Nanobody design against bacterial endonuclease III

This site on the DNA repair enzyme endonuclease III posed a problem of mixed chemistry. Prolines and aliphatic side chains lay among charged residues and exposed loop backbone, so a binder had to cover nonpolar surface without leaving polar groups buried and unpaired. All structures and binding effects described here, however reasonable, were computed rather than measured.

Target sequence: MRNKKSEAARLEKILALLKGPEEEPKPGLVFGSPWELLVSTILSAQCTDKRVNATTPALFARFPGPEELASAKVAEVEEIIRSIGLFRNKARNIVEAAKAVVRDHKGEVPSAREELEALPGVGRKTASVVLSQGFNVPAFAVDTHVGRVCYRLGFSRSKAPPEVEKSVTALLPEEKWRSAHLILIRHGRAICTARTPKCPVCPVLELCPRVGLGKLL

Starting nanobody sequence: QVQLQESGGGLVQAGGSLRLSCAASGTISNVFAYGWYRQAPGKEREFVAAIRRTGSPNYADSVKGRFTISRDNAKNTVYLQMNSLKPEDTAVYYCAVYKYYGRLLDIYAYWGQGTQVTVSS

The predicted pose of the binder on its target:
Amino acid sequence: MRNKKSEAARLEKILALLKGPEEEPKPGLVFGSPWELLVSTILSAQCTDKRVNATTPALFARFPGPEELASAKVAEVEEIIRSIGLFRNKARNIVEAAKAVVRDHKGEVPSAREELEALPGVGRKTASVVLSQGFNVPAFAVDTHVGRVCYRLGFSRSKAPPEVEKSVTALLPEEKWRSAHLILIRHGRAICTARTPKCPVCPVLELCPRVGLGKLL
Amino acid sequence: QVQLQESGGGLVQAGGSLRLSCAASGTISNVFAYGWYRQAPGKEREFVAAIRRTGSPNYADSVKGRFTISRDNAKNTVYLQMNSLKPEDTAVYYCAVYKYYGRLLDIYAYWGQGTQVTVSS
């Protein structure tokens, strides 16, 4: 078993090195409200933030809020978001989420985890994104990139989101969870990629046990 | 933008040596790594060597012990000293720079145009 104190110190050093320039990390999705963030996060599943950001201006122009989207025909929503992968399921999910927000939360996205996770199409990862980025409530979102990075760095015994979340949140104070997510997901997208991780140029190579990886090229 | 100019390629006999240079210019703030890659005809580009802001240089197994990467921070230049060259080292050699850019601090790789290295038997 690794020493928790030394692993916390290693994680903080890794995050400092991956942070880059002194500016705080910022969300990749463009949004003007917690509602827009919720919708954009649902759309972003298996999709780039760039493609979502290119699509959501038209969506929110047509359906400015949850009341308008709750009354939408799913086929019209599908047409607006057709360029997004899995658009049929996503169109249904955001319409149903809008209906639930209007019906059960007086048209305001809830800021409690349990209420967010009860919304159609909203799992723990989506709820954590909305809490941390939409409400500044401490949460550590885990997607496939964060899961892969944390496993390879040796902070989690598996890539499974619950194990990764538990292990990382035990090592960091909660005020660092939002920034840790943004730093780690960027790293997973650009350097610690799924198929051919760029370990030779990785800023934290000397701190990385490279769990599950073969010999350095 | 970052501009990279490789130089120092050429024709050399097996067992010989060459020194490649990669001069970086433009907006080079927030650079955290330099790399050398190579691409032989009909093959995918492959990693050769890297030097990061911190840590030891890294090398592909096929060049380890024969090639040395170094940098001159004052000149914003990275070098690849290639010794004991083999015909299998024949390729176009590319310099790459990795840096943070923009509001999101996205990571970008910038590439030079390449320099030919040909090792005759």
């Amino acid at each position: 078993m690794r020493n928790k104190k030394s692993e916390a110190a290693r994680l903080e050093k890794i995050l400092a090195l991956l942070k880059g320039p002194e500016e705080e990390p910022k969300p990749g999705l463009v949004f003007g409200s917690p509602w827009e963030l919720l919708v954009s996060t649902i759309l972003s599943a298996q999709c780039t933030d760039k493609r979502v950001n290119a699509t959501t201006p038209a969506l929110f122009a047509r359906f400015p809020g949850p009341e308008e989207l709750a009354s939408a025909k799913v086929a019209e929503v599908e047409e607006i978001i057709r360029s997004i992968g899995l658009f049929r399921n996503k169109a249904r999910n955001i319409v149903e989420a809008a209906k639930a927000v209007v019906r059960d939360h007086k048209g305001e996205v809830p800021s409690a985890r349990e209420e967010l996770e009860a919304l159609p199409g909203v799992g723990r990862k989506t709820a954590s994104v909305v809490l941390s980025q939409g409400f500044n409530v401490p949460a550590f979102a885990v997607d496939t990139h964060v899961g892969r990075v944390c496993y390879r760095l040796g902070f989690s015994r598996s890539k499974a989101p619950p194990e990764v979340e538990k292990s990382v949140t035990a090592l960091l104070p909660e005020e660092k969870w939002r920034s840790a997510h943004l730093i780690l997901i960027r790293h997973g997208r650009a350097i610690c990629t799924a198929r051919t991780p760029k370990c030779p140029v990785c800023p934290v190579l000397e701190l990385c046990p490279r769990v599950g990886l073969g010999k350095l090229l | 933008q970052v501009q990279l100019q490789e130089s120092g390629g050429g024709l050399v006999q097996a067992g010989g040596s060459l020194r490649l240079s990669c001069a970086a210019s433009g907006t080079i703030s927030n650079v955290f790594a330099y790399g050398w890659y190579r691409q032989a005809p009909g093959k995918e580009r492959e990693f050769v060597a890297a030097i990061r802001r911190t840590g030891s240089p890294n090398y592909a197994d096929s060049v380890k012990g024969r090639f040395t990467i170094s940098r001159d921070n004052a000149k914003n230049t990275v070098y690849l000293q290639m010794n004991s060259l083999k015909p299998e080292d024949t390729a176009v050699y590319y310099c790459a720079v990795y840096k943070y850019y923009g509001r999101l601090l996205d990571i970008y790789a910038y590439w030079g145009q390449g320099t030919q290295v040909t090792v005759s038997s």

Numbering ran sequentially along each chain, not by an antibody scheme. Each mutant was built from, and compared with, the best design so far, called the incumbent.

1. Changing tyrosine 98 to arginine, tyrosine 100 to tryptophan and leucine 105 to isoleucine sharply decreased predicted affinity. In the binder's CDR3, Tyr98 had rested on target Val201, Tyr100 on Gly20, Pro21 and Arg186, and Leu105 on Pro21. The mutant could not be placed reliably, so the responsible change was unclear.

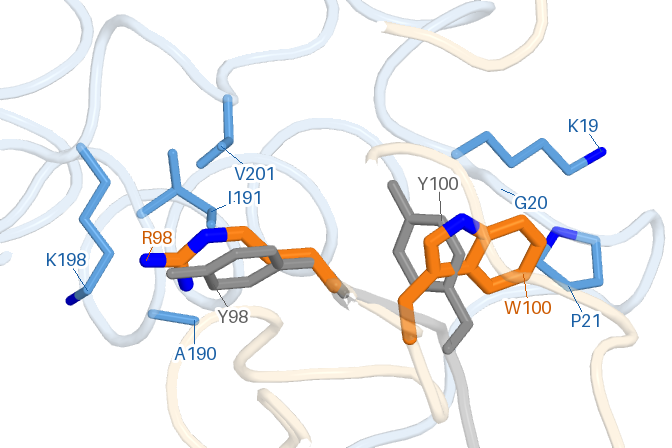
Tyrosine 100 to tryptophan and tyrosine 98 to arginine, overlaid on the earlier pose, with old side chains gray, new ones orange and target residues, including Pro21 and Val201, blue. Here and below, any dashes link polar atoms that lie close in one sampled model; the text counts only contacts that most of the models share.

2. Alanine 50 to tryptophan, serine 56 to asparagine and arginine 103 to valine were predicted to impair binding severely. Binder Ala50 had sat against target Pro200, Ser56 had hydrogen-bonded through its backbone to Glu206, and Arg103 had only grazed Glu23 and Lys26. No dependable complex emerged, possibly because tryptophan lacked room beside the proline.

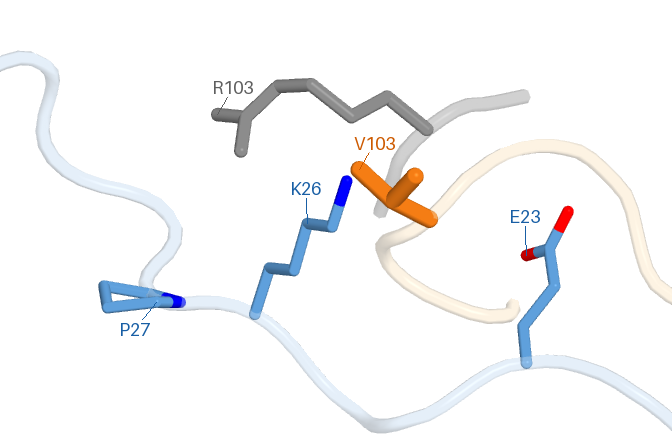
Arginine 103 to valine, near target Glu23, Lys26 and Pro27.

3. Predicted affinity was far lower with glycine 55 to lysine, leucine 104 to methionine and aspartate 106 to tyrosine. Binder Leu104 had lain against target Gly28, while Gly55 and Asp106 had only skimmed target Glu206 and Arg186. These modest contacts did not explain the loss, and the mutant's placement was uncertain.

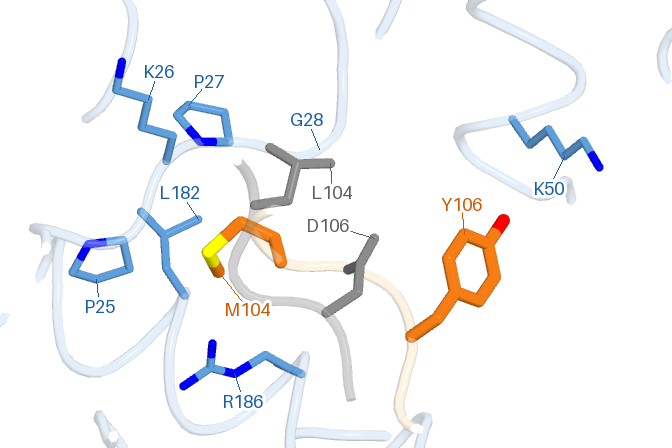
Leucine 104 to methionine and aspartate 106 to tyrosine, near target Gly28 and Arg186.

4. Asparagine 58 to serine with tyrosine 108 to glutamate left predicted affinity essentially unchanged, and the incumbent stayed. Binder Ser58 still touched target Pro200 but lost the hydrogen bond to its backbone. Binder Arg52 took up that bond in place of one to target Cys202, and new bonds from binder Arg53 and Ser56 may have compensated. Neither residue at position 108 made lasting contact.

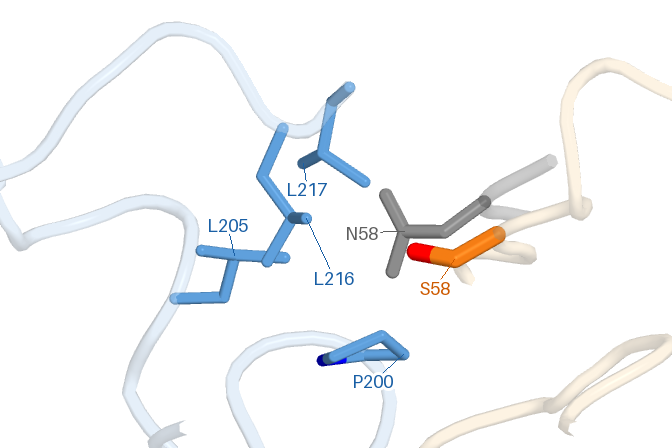
Asparagine 58 to serine, near target Pro200 and Leu205.

5. The calculation disfavored isoleucine 28 to leucine, serine 56 to glycine and asparagine 58 to serine. Binder Gly56 kept the backbone hydrogen bond to target Glu206, and position 28 stayed off the interface. Binder Ser58 again lost the bond to target Pro200, this time with no replacement, which may explain the decrease.

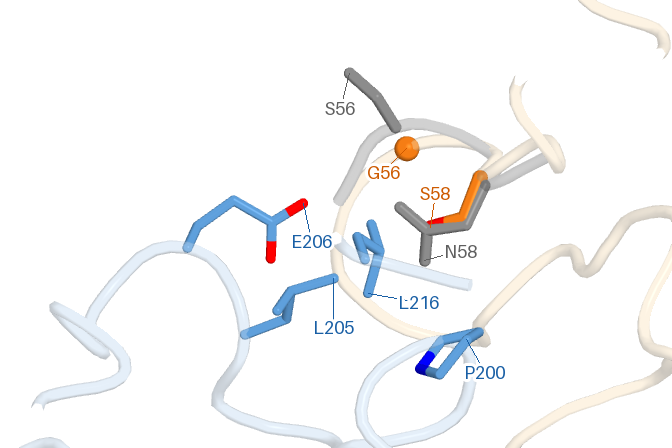
Asparagine 58 to serine and serine 56 to glycine, near target Pro200 and Glu206.

6. Predicted affinity increased with leucine 105 to asparagine and aspartate 106 to serine, and this mutant became the incumbent. Like the leucine, binder Asn105 lay against target Pro21 and hydrogen-bonded through its backbone to Arg186. Position 106 still only brushed that arginine. The contacts therefore did not account for the gain.

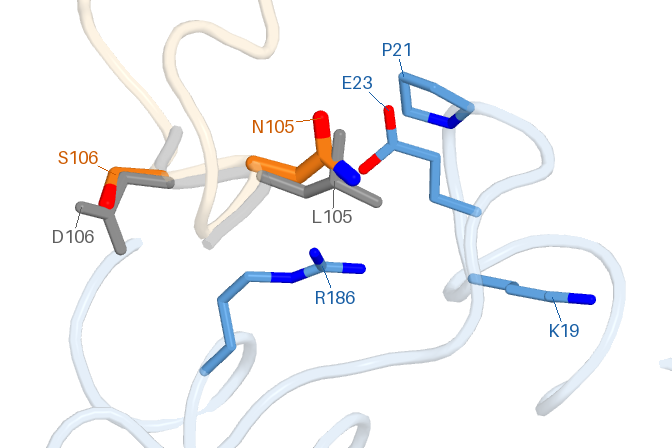
Leucine 105 to asparagine and aspartate 106 to serine, near target Pro21 and Arg186.

7. Serine 56 to alanine with tyrosine 98 to glycine was strongly disfavored by the calculation, which found no trustworthy binding geometry. Binder Ser56 had bonded to target Glu206 through its backbone, as alanine could in principle also do. Removing the binder's Tyr98 ring from target Val201 seemed the likelier cause, though it was not tested alone.

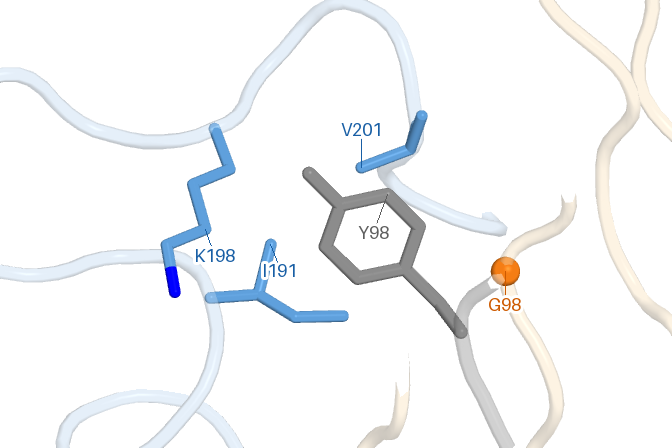
Tyrosine 98 to glycine, near target Ile191, Lys198 and Val201.

8. With alanine 50 to leucine, arginine 52 to phenylalanine and asparagine 105 to tryptophan, predicted affinity decreased steeply. Binder Arg52 had formed a salt bridge with target Glu206 and a hydrogen bond to the Cys202 backbone, neither possible for a phenyl ring. The other changes added bulk beside target Pro200 and Pro21. Any of these could explain why no reliable complex formed.

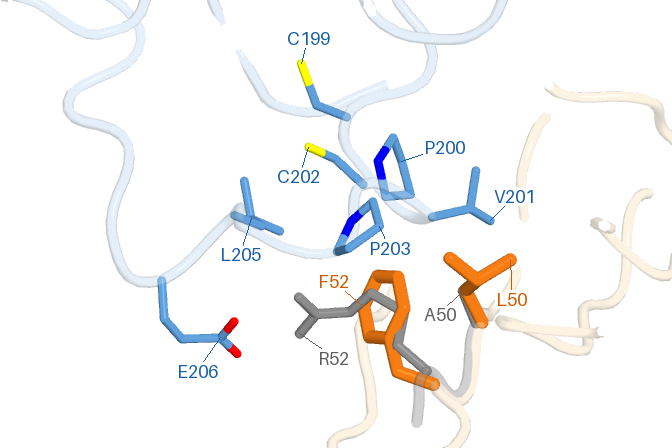
Arginine 52 to phenylalanine and alanine 50 to leucine, overlaid on the earlier pose near target Pro200, Cys202 and Glu206.

9. Threonine 54 to methionine with tyrosine 100 to leucine gave much lower predicted affinity. Binder Tyr100 had covered target Gly20 and Pro21, whereas Leu100 made only glancing contacts, as did both residues at position 54. Binder Asn30 and Asn105 also lost target Pro21, and Leu104 lost Gly28, suggesting a general loosening along that loop.

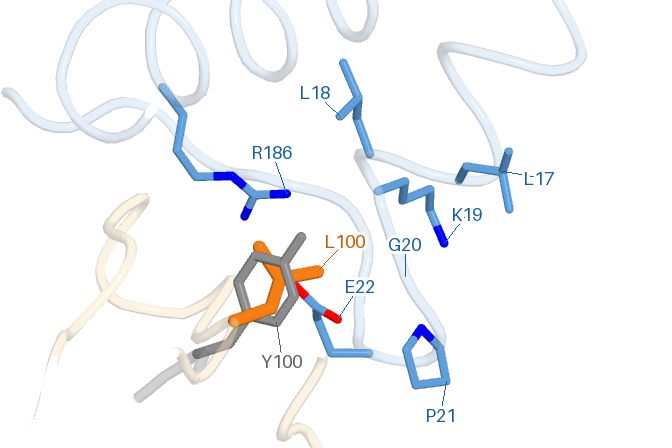
Tyrosine 100 to leucine, near target Gly20, Pro21 and Arg186.

10. Serine 56 to glycine with tyrosine 100 to isoleucine was predicted to improve binding, and both changes were carried forward. Each new residue touched the target only lightly, and some contacts disappeared, including binder Asp61's salt bridge with target Lys215. However, binder Tyr98 reached target Ile191, while Gly102 and Asn105 gained hydrogen bonds to the target backbone at Lys26 and Leu182. The benefit may have come from this resettling of CDR3.

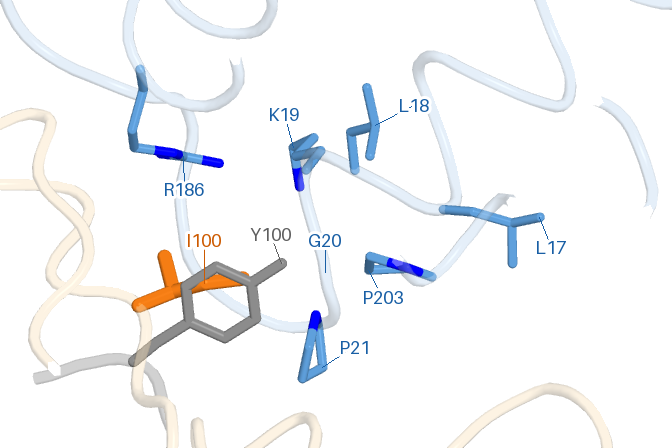
Tyrosine 100 to isoleucine, near target Leu18, Lys19 and Arg186.

11. The calculation favored phenylalanine 32 to isoleucine, glycine 102 to alanine and alanine 109 to glutamate, giving a new incumbent. Binder Glu109 formed a salt bridge with target Lys198, where alanine had made no stable contact, and Ile100 settled against target Arg186. These gains plausibly outweighed the losses: binder Ile32 kept target Pro203 but not Ile191, and Ala102 gave up backbone hydrogen bonds to Glu22 and Lys26.

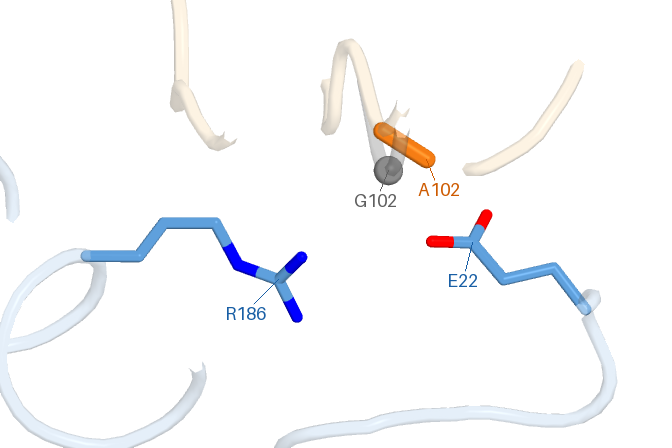
Glycine 102 to alanine, near target Glu22 and Arg186.

12. Predicted affinity was lower after changing asparagine 30 to alanine and isoleucine 107 to tryptophan. Binder Ala30 preserved the contact with target Glu22. Binder Ile107 had nestled against target Arg186, Ala190 and Ile191, but Trp107 lay on Arg189 and Ala190. The large ring apparently fitted this helix less well, despite new backbone hydrogen bonds elsewhere in CDR3.

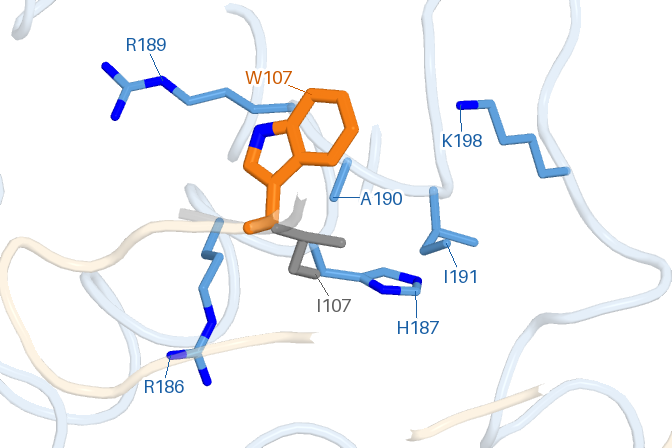
Isoleucine 107 to tryptophan, near target Arg186, Arg189, Ala190 and Ile191.

13. Arginine 53 to histidine, asparagine 105 to glutamate and isoleucine 107 to valine greatly decreased predicted affinity. Binder positions 53 and 105 lost their hydrogen bonds to the target backbone at Leu17 and Leu182. Glu105 instead lay against target Lys50 and close to Asp49, whose like charge probably repelled it. The shorter binder Val107 retained only target Ala190.

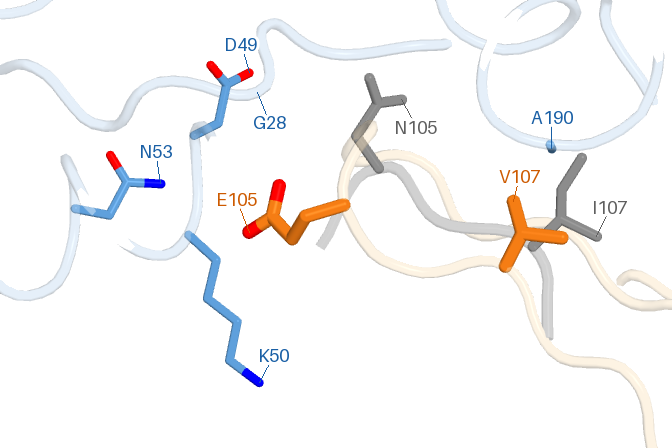
Asparagine 105 to glutamate and isoleucine 107 to valine, with the old binder overlaid on the new pose near target Asp49, Lys50 and Ala190.

14. Asparagine 30 to arginine with alanine 50 to phenylalanine was predicted to impair binding heavily. Binder Asn30 had leaned on target Glu22, and Ala50 had lightly touched Pro200 and Val201. The mutant had no well-defined placement, perhaps because the gap beside the alanine was too narrow for a ring.

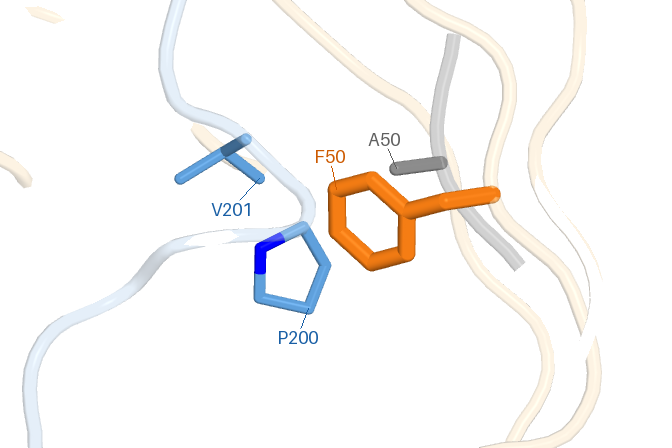
Alanine 50 to phenylalanine, near target Pro200 and Val201.

15. Predicted affinity decreased with arginine 52 to valine and isoleucine 107 to tryptophan. Binder Val52 made nonpolar contact with target Val201 and Pro203, but forfeited the Glu206 salt bridge and the Cys202 hydrogen bond. Trp107 again traded target Arg186 and Ile191 for Arg189, so the cost of losing the binder's arginine could not be separated out.

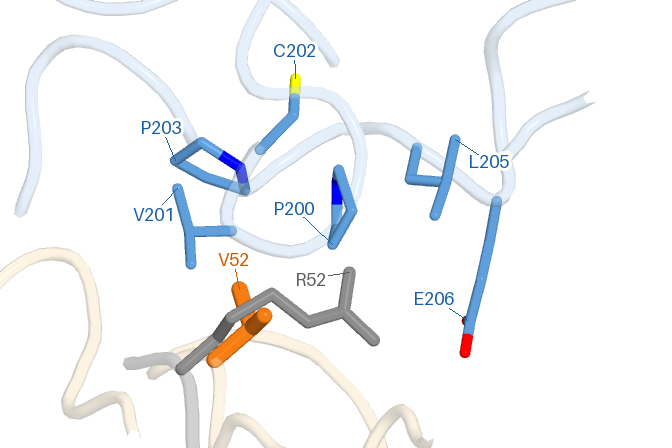
Arginine 52 to valine, near target Val201, Cys202, Pro203 and Glu206.

16. Alanine 50 to phenylalanine, threonine 54 to phenylalanine and isoleucine 100 to aspartate made predicted affinity far lower. Binder Thr54 had touched target Leu17 and hydrogen-bonded to the Pro203 backbone, while Ile100 had rested on target Arg186. No credible complex was obtained. Losing those contacts, or crowding target Pro200 from binder position 50, could have been responsible.

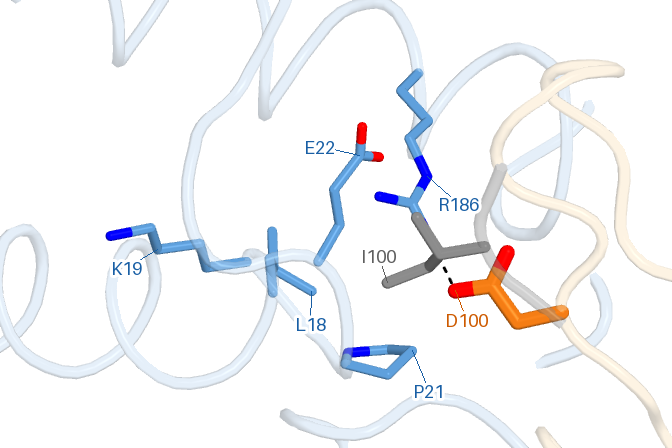
Isoleucine 100 to aspartate, near target Lys19, Glu22 and Arg186.

The best design was mutant 11, which also carried the changes from mutants 6 and 10. Its predicted affinity was far higher than that of the starting nanobody, and its interface was modelled with confidence.

Final sequence: QVQLQESGGGLVQAGGSLRLSCAASGTISNVIAYGWYRQAPGKEREFVAAIRRTGGPNYADSVKGRFTISRDNAKNTVYLQMNSLKPEDTAVYYCAVYKIYARLNSIYEYWGQGTQVTVSS

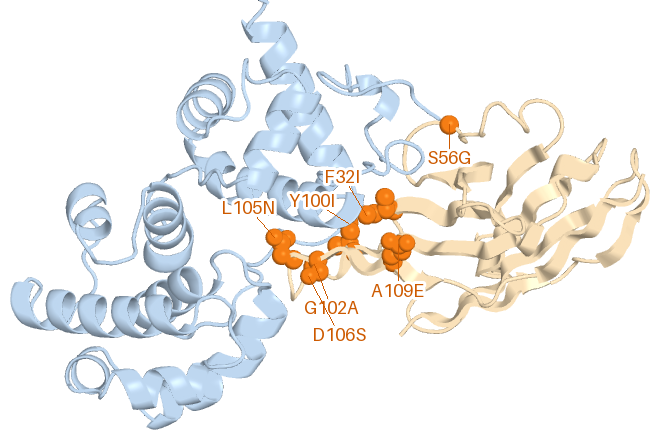
The final complex, with the target pale blue, the binder pale orange and side chains that differed from the start as orange spheres.

Overall, the predictions favored nonpolar cover for target Ile191, Pro200, Val201 and Pro203, supplied by the binder's aromatic Phe47 and Tyr98 and aliphatic Ile32, Ala33 and Ile107. Around this patch, they favored opposite charges, with binder Arg52 facing target Glu206 and binder Glu109 facing target Lys198. The polar binder residues Arg53, Thr54, Asn58 and Asn105 hydrogen-bonded to target backbone. At binder position 100, isoleucine against target Arg186 was favored in its context, whereas mutants carrying leucine, tryptophan or aspartate were not.

The calculation disfavored mutants that enlarged binder Ala50, replaced Arg52 or Tyr98, made Ile107 larger or smaller, or put an acid at position 105. Because every mutant combined changes, these preferences were inferred from patterns and contacts, with none isolated to a single residue.